Client: Which part of the target, the bacterial YCII-related domain-containing protein, does this three-letter-coded minibinder cover? These are the two chains I have.
Target: MPEYAIVYHNAKMPDTPEEGAAHRQNWQEWIDGLGDAIVNPGTPFGPSKIVSSDGVSDATPNGLKGFAIVKAADFEEAIEIAKGDPYLRFGAVEVAELMKMG
Starting binder: SKERKKLIKKLVKDFEGFIDYVAFVKGAFSDEELLEWFENYYSKVLEGVEEKEKLVKEFSKVFEKVLESEEIEEKAEEFVKEFEKVAERILN

The predicted pose of the binder on its target:
């Protein structure tokens, strides 16, 4: 079954600590509801850097905050999974298929 | 007083929320970002309270201990008790 990365971009802070605490519960419920579709629930990233032949710079404008890996029958199903991600209240996510490399 | 006890309960409940969020997002935000978020919130909530500046300063010291901890969830009750003692000491 195809695998898809959900890549987390910059997010705003919750408006209140109560909203922040609720996010943790919402995340757990979303993970539980996906069940076997979760390949890797991911982890937050610390600060990131861009490394190129020209040097090293800070990551902007989208940011790079974390990831998850899910399996889905196709890209449209992966998008529907991502639409349910509670992160969307705070920021955007980017969805891409993990292609097999030779 | 009744008003002071009600305020302390709200401040403590809010602090529990900050701990939960920090434990959940651990590492995704810098300590500086989390501390600014914390201080901005309590400055707003305590607007009009005579002891505001002292409270925010002392609450921030407790929150900094939370941010520095490698055992946030394990020590959550300890942090909450420390926060409550600070609030009671200043607001009595």
């Amino acid at each position: 079954m195809p695998e898809y990365a959900i890549v987390y971009h910059n997010a705003k802070m919750p408006d209140t600590p109560e909203e922040g605490a609720a996010h943790r519960q919402n995340w757990q419920e979303w993970i539980d509801g996906l069940g076997d579709a979760i390949v890797n629930p991911g982890t937050p990233f610390g600060p990131s850097k861009i490394v190129s032949s020209d040097g090293v710079s800070d990551a902007t404008p989208n940011g790079l905050k974390g990831f998850a890996i899910v399996k889905a029958a196709d890209f449209e199903e992966a998008i529907e999974i991502a639409k349910g991600d509670p992160y969307l209240r705070f920021g955007a996510v980017e969805v891409a298929e993990l292609m097999k490399m030779g | 007083s009744k008003e002071r006890k009600k305020l302390i309960k709200k401040l403590v409940k809010d602090f529990e929320g900050f701990i939960d969020y920090v434990a959940f997002v651990k590492g995704a935000f810098s300590d500086e970002e989390l501390l600014e978020w914390f201080e901005n919130y309590y400055s707003k909530v305590l607007e009009g309270v005579e002891e505001k500046e002292k409270l925010v300063k002392e609450f921030s010291k407790v929150f900094e201990k939370v941010l520095e901890s490698e055992e946030i969830e394990e020590k959550a009750e300890e942090f909450v008790k420390e926060f409550e003692k600070v609030a009671e000491r200043i607001l009595n």

Consultant: It covers one helix of the target and the loops beside it. The target's Pro17, Gly20, Ala21, His23, Arg24 and Trp27 line the helix, Met13, Pro14 and Thr16 form the loop leading into it, and Pro44 and Lys65 sit at the edge. The binder's first helix lies here with Asp14, Phe18, Asp20, Tyr21 and Phe24. Ala28 and Phe29 follow in a loop, Leu34, Trp37 and Tyr41 come from helix 2, and Glu73 comes from helix 4. Everything here, structures and binding outcomes alike, is calculated; no experiment stands behind it.

Client: Start with Asp20Glu, on the binder's first helix. Is this mutant predicted to be the better binder?

Consultant: Yes, it is predicted to be better, and it becomes the incumbent. Asp20 packs against the target's Ala21. Glu20 keeps that contact and adds a salt bridge to Arg24, probably because the longer acid reaches the positive charge.

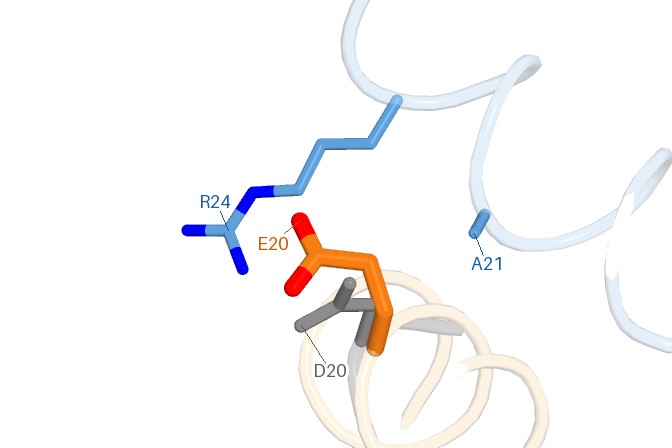
Asp20Glu beside the target's Ala21 and Arg24, with the old side chain in gray, the new one in orange and the target's residues in blue. Each close-up shows one of several predicted models, with close polar atoms joined by dashes; the text counts only contacts that most of the models share.

Client: Next is Glu73Lys, on helix 4. Tighter, looser or the same?

Consultant: Looser, by prediction, so the incumbent stays. Glu73 forms a salt bridge with the target's Arg24, whereas Lys73 places a second positive charge near it. Repulsion in place of attraction is the likely reason.

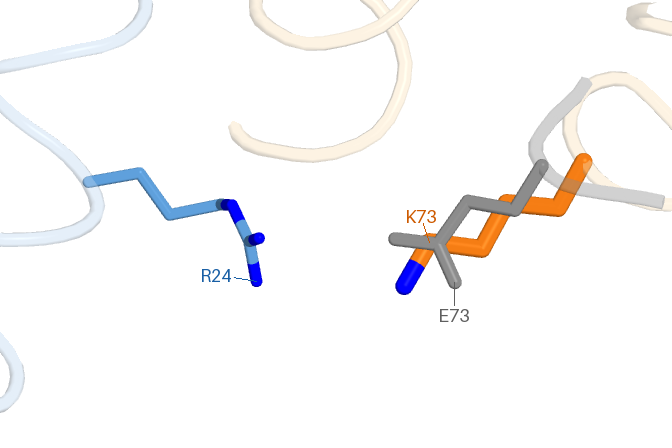
Glu73Lys near the target's Arg24.

Client: Now Gly17Asp + Glu20Gln, both on helix 1. Does the pair leave the binder better or worse than the incumbent?

Consultant: Better, the model predicts, and both mutations carry forward. Gly17 hardly meets the target, while Asp17 packs on Pro17, Glu18 and Ala21. Gln20 gives up the salt bridge to Arg24 but still packs on Ala21, and its backbone now hydrogen-bonds to Arg24. The new contacts at position 17 may outweigh the lost charge pair, but the two mutations aren't separated.

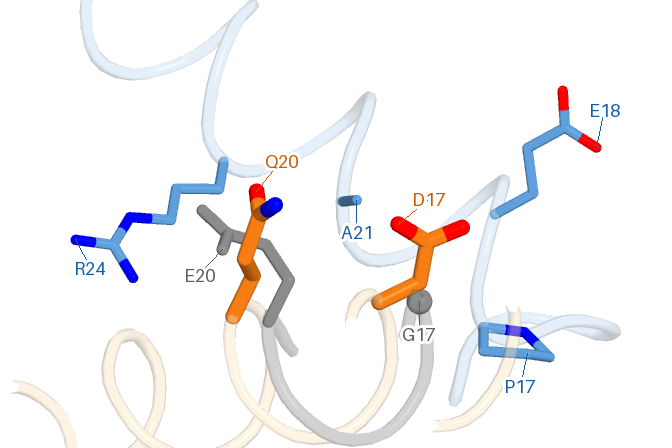
Gly17Asp and Glu20Gln against the target's Pro17, Glu18, Ala21 and Arg24.

Client: Hypothetically, would Gln20Glu + Tyr21Phe + Phe24Tyr make the binder worse or better?

Consultant: Worse, according to the prediction, so the incumbent is unchanged. Glu20 keeps Ala21 but loses the backbone hydrogen bond to Arg24, and its earlier salt bridge doesn't return. Phe21 touches the same Pro14 and Gly20 as Tyr21. Phe24 packs on His23, Arg24 and Trp27, but Tyr24 only on Arg24. That shrunken contact may matter most, though three mutations are mixed here.

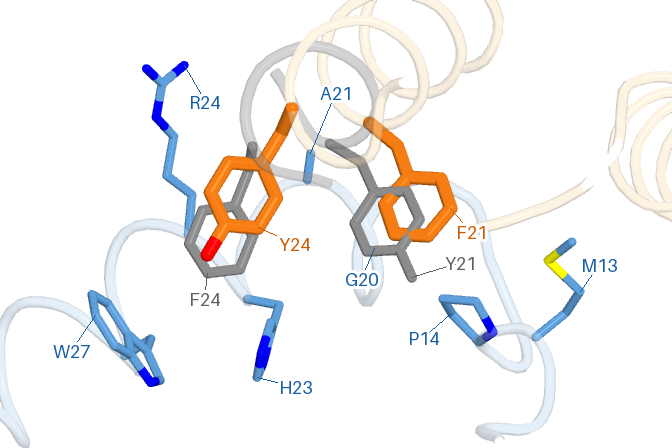
Tyr21Phe and Phe24Tyr among the target's Met13, Pro14, Gly20, Ala21, His23, Arg24 and Trp27.

Client: Then Asp14Val + Gly27His, one on helix 1 and one in the loop after it. Is this the better binder?

Consultant: No, it is predicted to be worse, and the incumbent stands. Asp14 packs on the target's Pro17, and Val14 only grazes it. At position 27 both glycine and histidine make just slight contact with Phe45 and Gly46. The weakened Pro17 contact is one possible cause, but the pair can't be divided.

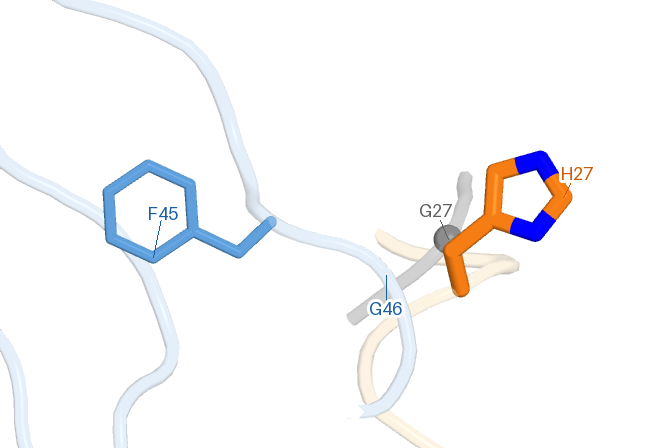
Gly27His near the target's Phe45 and Gly46.

Client: Give me a verdict on Asp14Ser alone: tighter, looser or the same?

Consultant: About the same, as modelled, so the incumbent is kept. Ser14 also makes only slight contact with Pro17, and two neighboring contacts drop out: Gln20 on Ala21 and Tyr41 on Thr16. Position 14 therefore seems to contribute little, perhaps because other binder residues still cover Pro17.

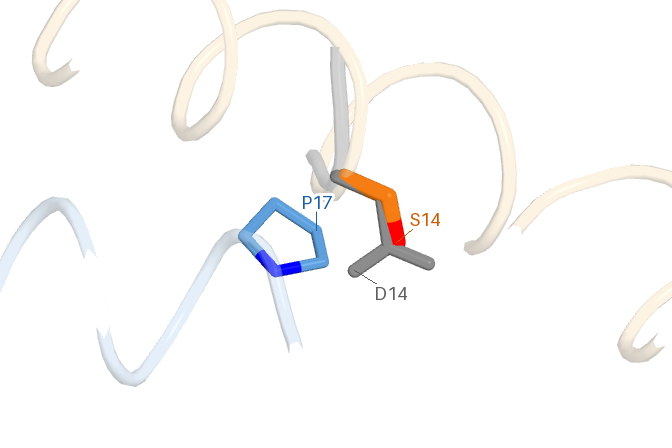
Asp14Ser beside the target's Pro17.

Client: What about Lys26Pro + Ala28Leu + Lys81Glu? The first two are in the loop after helix 1, the third on helix 4. Better or worse than the incumbent?

Consultant: Better, by prediction, and all three are carried forward. Lys26 scarcely meets the target's Pro44, while Pro26 packs on it. Ala28 offers a backbone hydrogen bond to Lys65; Leu28 instead packs on Ala11 and Lys65. Phe29 also gains Ala11 and Lys12. Position 81 has no steady target contact before or after. More nonpolar surface in the loop is a plausible reason, but the credit stays shared.

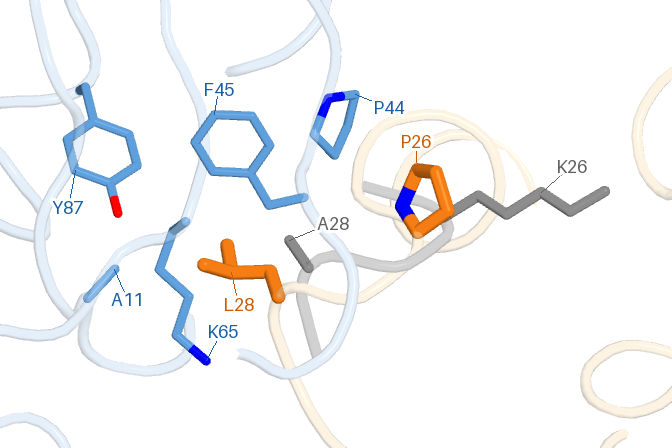
Lys26Pro and Ala28Leu near the target's Ala11, Pro44, Phe45, Lys65 and Tyr87.

Client: Would Asp17Glu + Gly27Asp + Phe29Gln make this binder worse or better?

Consultant: Worse, the prediction says, so the incumbent remains. Glu17 keeps all of Asp17's contacts and its side chain adds a hydrogen bond to the backbone of the target's Glu18. Asp27 gains Gly46 and a backbone hydrogen bond to Lys65. Phe29, though, packs on Ala11, Lys12 and Met13, while Gln29 packs only on Met13 and hydrogen-bonds to the backbone of the other two. Swapping a nonpolar ring for a polar chain may cost more than those bonds return.

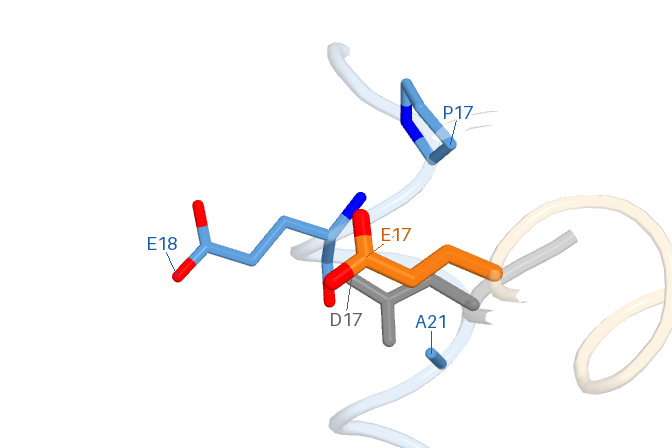
Asp17Glu against the target's Pro17, Glu18 and Ala21.

Client: Tyr21Leu comes alone, on helix 1. Is it predicted to be the better binder?

Consultant: No, it is predicted to be worse, and the incumbent holds. Leu21 still packs on Pro14 and Gly20, as Tyr21 does, and the loop even gains contacts with Tyr87 and Pro14. Gln20's backbone hydrogen bond to Arg24 disappears. The contacts explain this only partly; loss of the aromatic ring may add to it.

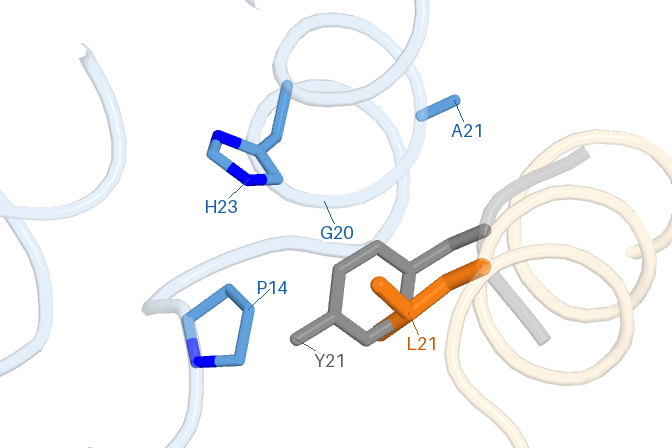
Tyr21Leu near the target's Pro14, Gly20, Ala21 and His23.

Client: Leu28Met + Phe29Ala, both in the loop: tighter, looser or the same?

Consultant: Looser, in the model's estimate, so the incumbent stays. Met28 exchanges Ala11 for Tyr87, keeps Lys65 and adds a backbone hydrogen bond to it. Phe29 packs on three target residues, while Ala29 just brushes Met13. Pro26 also loses Pro44. The small alanine probably leaves much of the surface uncovered, though this mutant doesn't prove it alone.

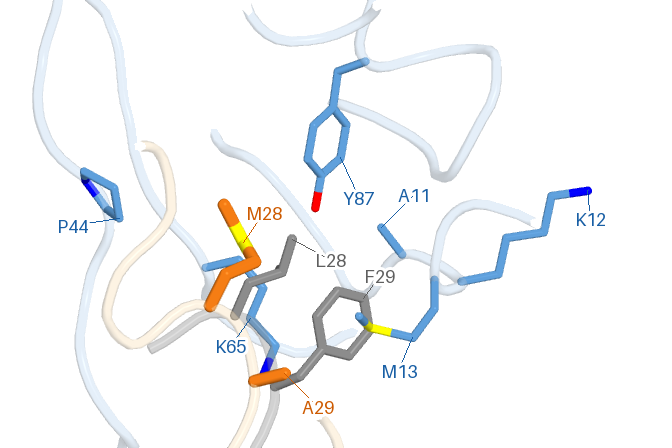
Leu28Met and Phe29Ala near the target's Ala11, Lys12, Met13, Pro44, Lys65 and Tyr87.

Client: Does Gln20Tyr + Tyr21Phe + Gly27Glu leave the binder better or worse than the incumbent?

Consultant: Far worse, by prediction, and the incumbent is unchanged. Gln20 has Ala21 and a backbone hydrogen bond to Arg24; Tyr20 has only a faint touch on Arg24. Phe21 keeps Tyr21's contacts, and Glu27 makes only slight ones. Pro26 loses Pro44, while Leu28 gains Tyr87. A bulky ring at position 20 may fit poorly, but three mutations share the blame.

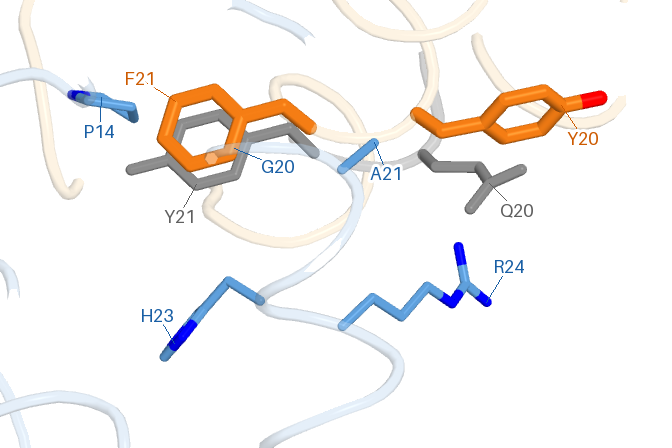
Gln20Tyr and Tyr21Phe near the target's Pro14, Gly20, Ala21, His23 and Arg24.

Client: Hypothetically, would Phe24Trp make the binder worse or better?

Consultant: Neither; predicted binding is about equal, so the incumbent is retained. Trp24 packs on His23, Arg24 and Trp27, just as Phe24 does. Another large, mostly nonpolar aromatic seems to serve equally well.

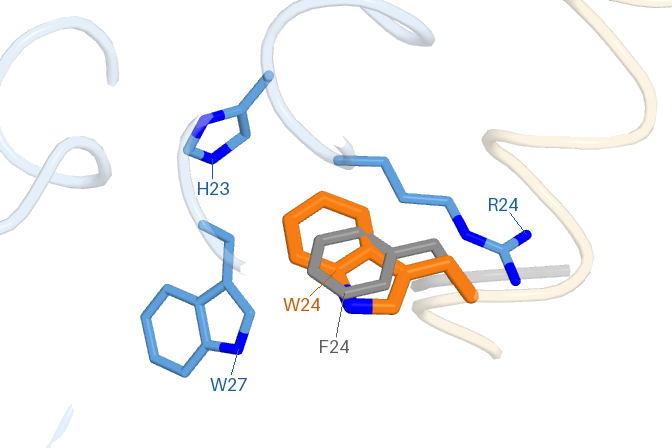
Phe24Trp against the target's His23, Arg24 and Trp27.

Client: Is Gln20Ser the better binder here?

Consultant: No, it is predicted to be comparable, and the incumbent stays. Ser20 loses the packing on Ala21 but keeps the backbone hydrogen bond to Arg24. The side chain at this position apparently adds little.

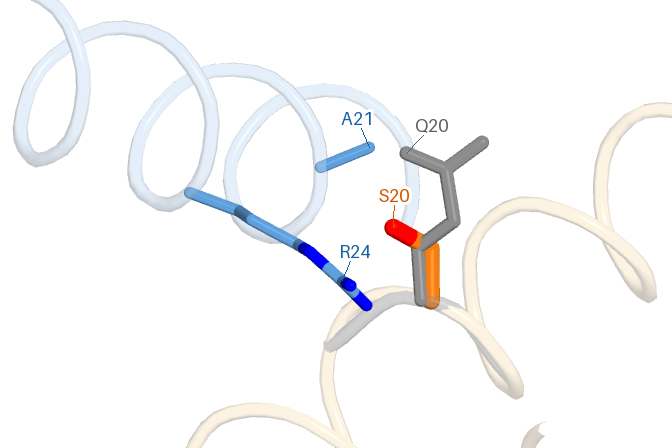
Gln20Ser beside the target's Ala21 and Arg24.

Client: And Phe24Leu + Leu28Ile + Tyr41Phe, spread over helix 1, the loop and helix 2: tighter, looser or the same?

Consultant: Much looser, as predicted, so the incumbent stands. Leu24 keeps Arg24 but loses His23 and Trp27. Ile28 swaps its packing on Ala11 and Lys65 for Pro44, with a backbone hydrogen bond to Lys65. Phe41 retains Tyr41's contacts with Thr16 and Pro17. The lost aromatic contact at position 24 is a likely contributor, but no single mutation can be blamed.

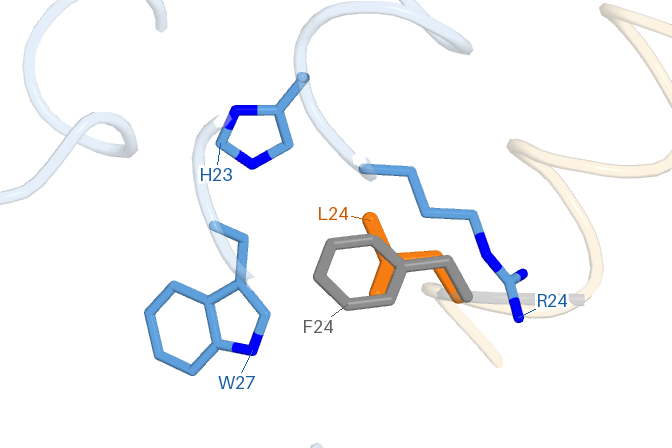
Phe24Leu near the target's His23, Arg24 and Trp27.

Client: Does Asp14Asn + Tyr41Leu leave the binder better or worse than the incumbent?

Consultant: Worse, the model predicts, and the incumbent is kept. Asn14 packs on Pro17 as Asp14 does. Leu41 holds Pro17 but loses Thr16. Since position 14 also tolerates serine, the smaller, non-aromatic Leu41 is the likelier cause, though it isn't tested alone.

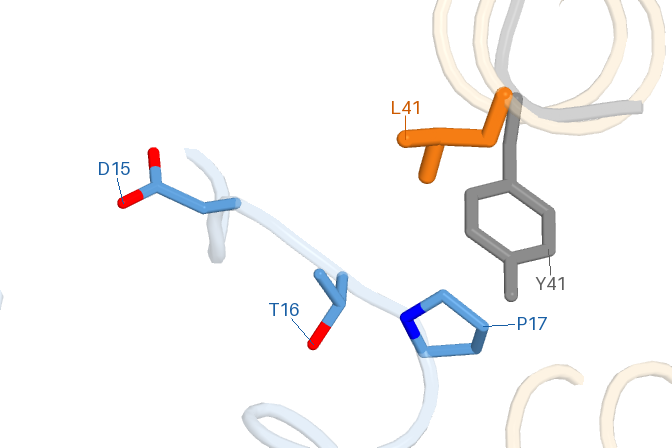
Tyr41Leu near the target's Asp15, Thr16 and Pro17.

Client: Would Leu28Met by itself make the binder worse or better?

Consultant: Neither, by prediction; the two look about equal and the incumbent remains. Met28 again trades Ala11 for Tyr87 and adds a backbone hydrogen bond to Lys65. Both side chains are flexible and nonpolar, which may be why they interchange. It also shifts suspicion for the earlier loss with Phe29Ala onto the alanine.

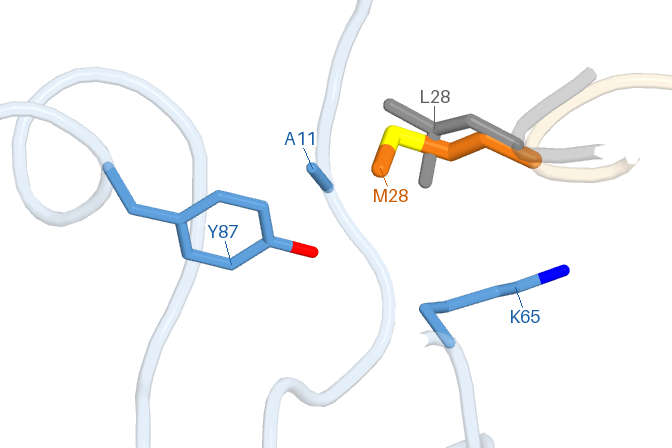
Leu28Met near the target's Ala11, Lys65 and Tyr87.

Client: Is Phe24Tyr, now alone, predicted to be the better binder?

Consultant: No, it is predicted to be worse, so the incumbent stays. Tyr24 packs on Arg24 and Trp27 but loses His23. The added hydroxyl probably suits this nonpolar contact less well.

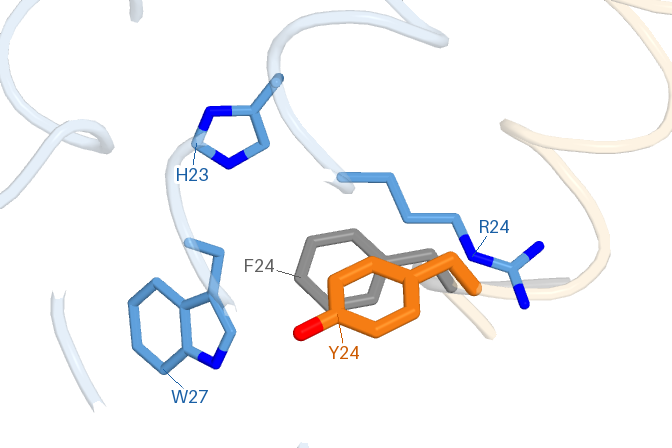
Phe24Tyr against the target's His23, Arg24 and Trp27.

Client: Asp17Glu + Phe24Leu, both on helix 1: tighter, looser or the same?

Consultant: Looser, on the prediction, and the incumbent is unchanged. Glu17 keeps Asp17's contacts and its side chain adds a hydrogen bond to Glu18's backbone. Leu24 touches the same three residues as Phe24. The contacts don't account for the loss; the missing aromatic ring is one possibility.

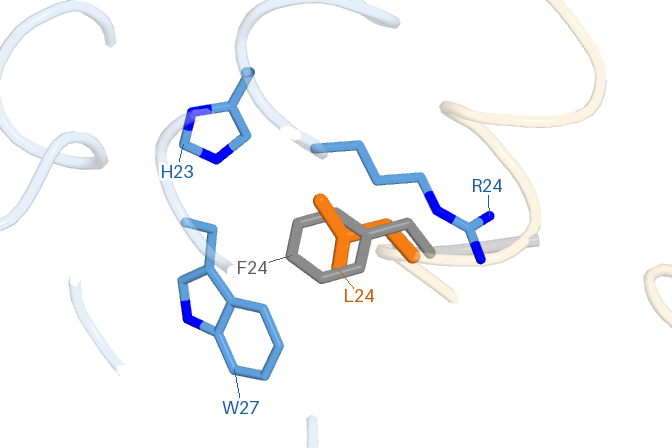
Phe24Leu beside the target's His23, Arg24 and Trp27.

Client: Finally, does Gln20Lys + Glu33Gln, on helices 1 and 2, leave the binder better or worse than the incumbent?

Consultant: Neither; predicted binding is about equal, so the incumbent stays. Lys20 keeps both the Ala21 packing and the backbone hydrogen bond to Arg24. Position 33 only skims Met13 either way. Little changes at the interface, which fits the result.

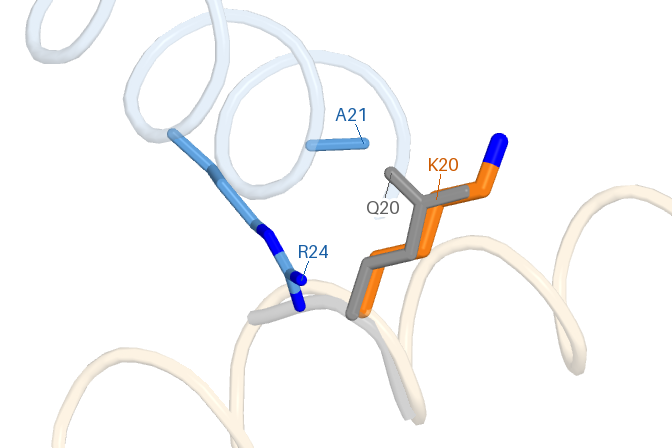
Gln20Lys beside the target's Ala21 and Arg24.

Client: So which design is the overall best?

Consultant: The incumbent from Lys26Pro + Ala28Leu + Lys81Glu. Against the starting binder it carries Gly17Asp, Asp20Gln (reached through glutamate), Lys26Pro, Ala28Leu and Lys81Glu, and it is predicted to bind far better.
Final binder: SKERKKLIKKLVKDFEDFIQYVAFVPGLFSDEELLEWFENYYSKVLEGVEEKEKLVKEFSKVFEKVLESEEIEEKAEEFVEEFEKVAERILN

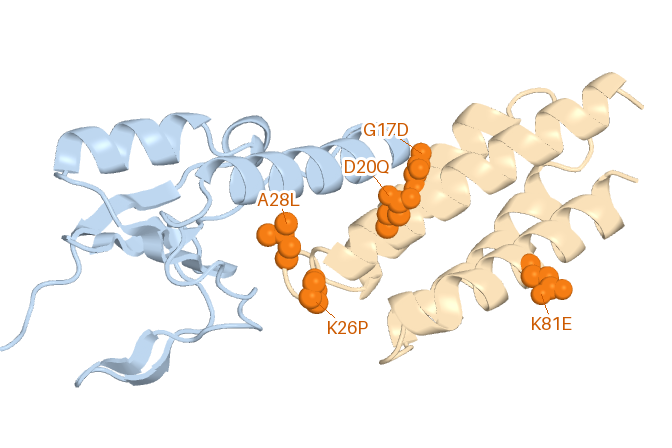
The whole final complex, with the target in pale blue, the binder in pale orange and the side chains that differ from the start as orange spheres.

Client: What does this target want from a binder, then?

Consultant: The predictions favor a large, nonpolar aromatic at position 24, against the target's His23, Arg24 and Trp27. Phenylalanine and tryptophan look equal, tyrosine is worse, and leucine appears only in losing combinations. Tyrosine at 21 is favored over leucine for Pro14 and Gly20; phenylalanine there is never tested alone. Position 73 wants a negative charge facing Arg24, not a positive one.

In the loop, leucine or methionine suits position 28. Phenylalanine at 29 looks important over Ala11, Lys12 and Met13, since alanine and glutamine both come with losses. Proline at 26 and aspartate at 17 arrive in winning combinations, so their own shares are unknown. Tyrosine at 41 is worth keeping over Thr16 and Pro17, though its replacements are tested only in company.

Positions 14 and 20 are more forgiving: serine is tolerated at either, and lysine at 20 appears harmless. Avoid placing positive charge beside Arg24 from position 73, shrinking or polarizing the aromatic contacts, and, more tentatively, putting a bulky ring at 20 or replacing Gly27, whose substitutes all appear in losing mutants.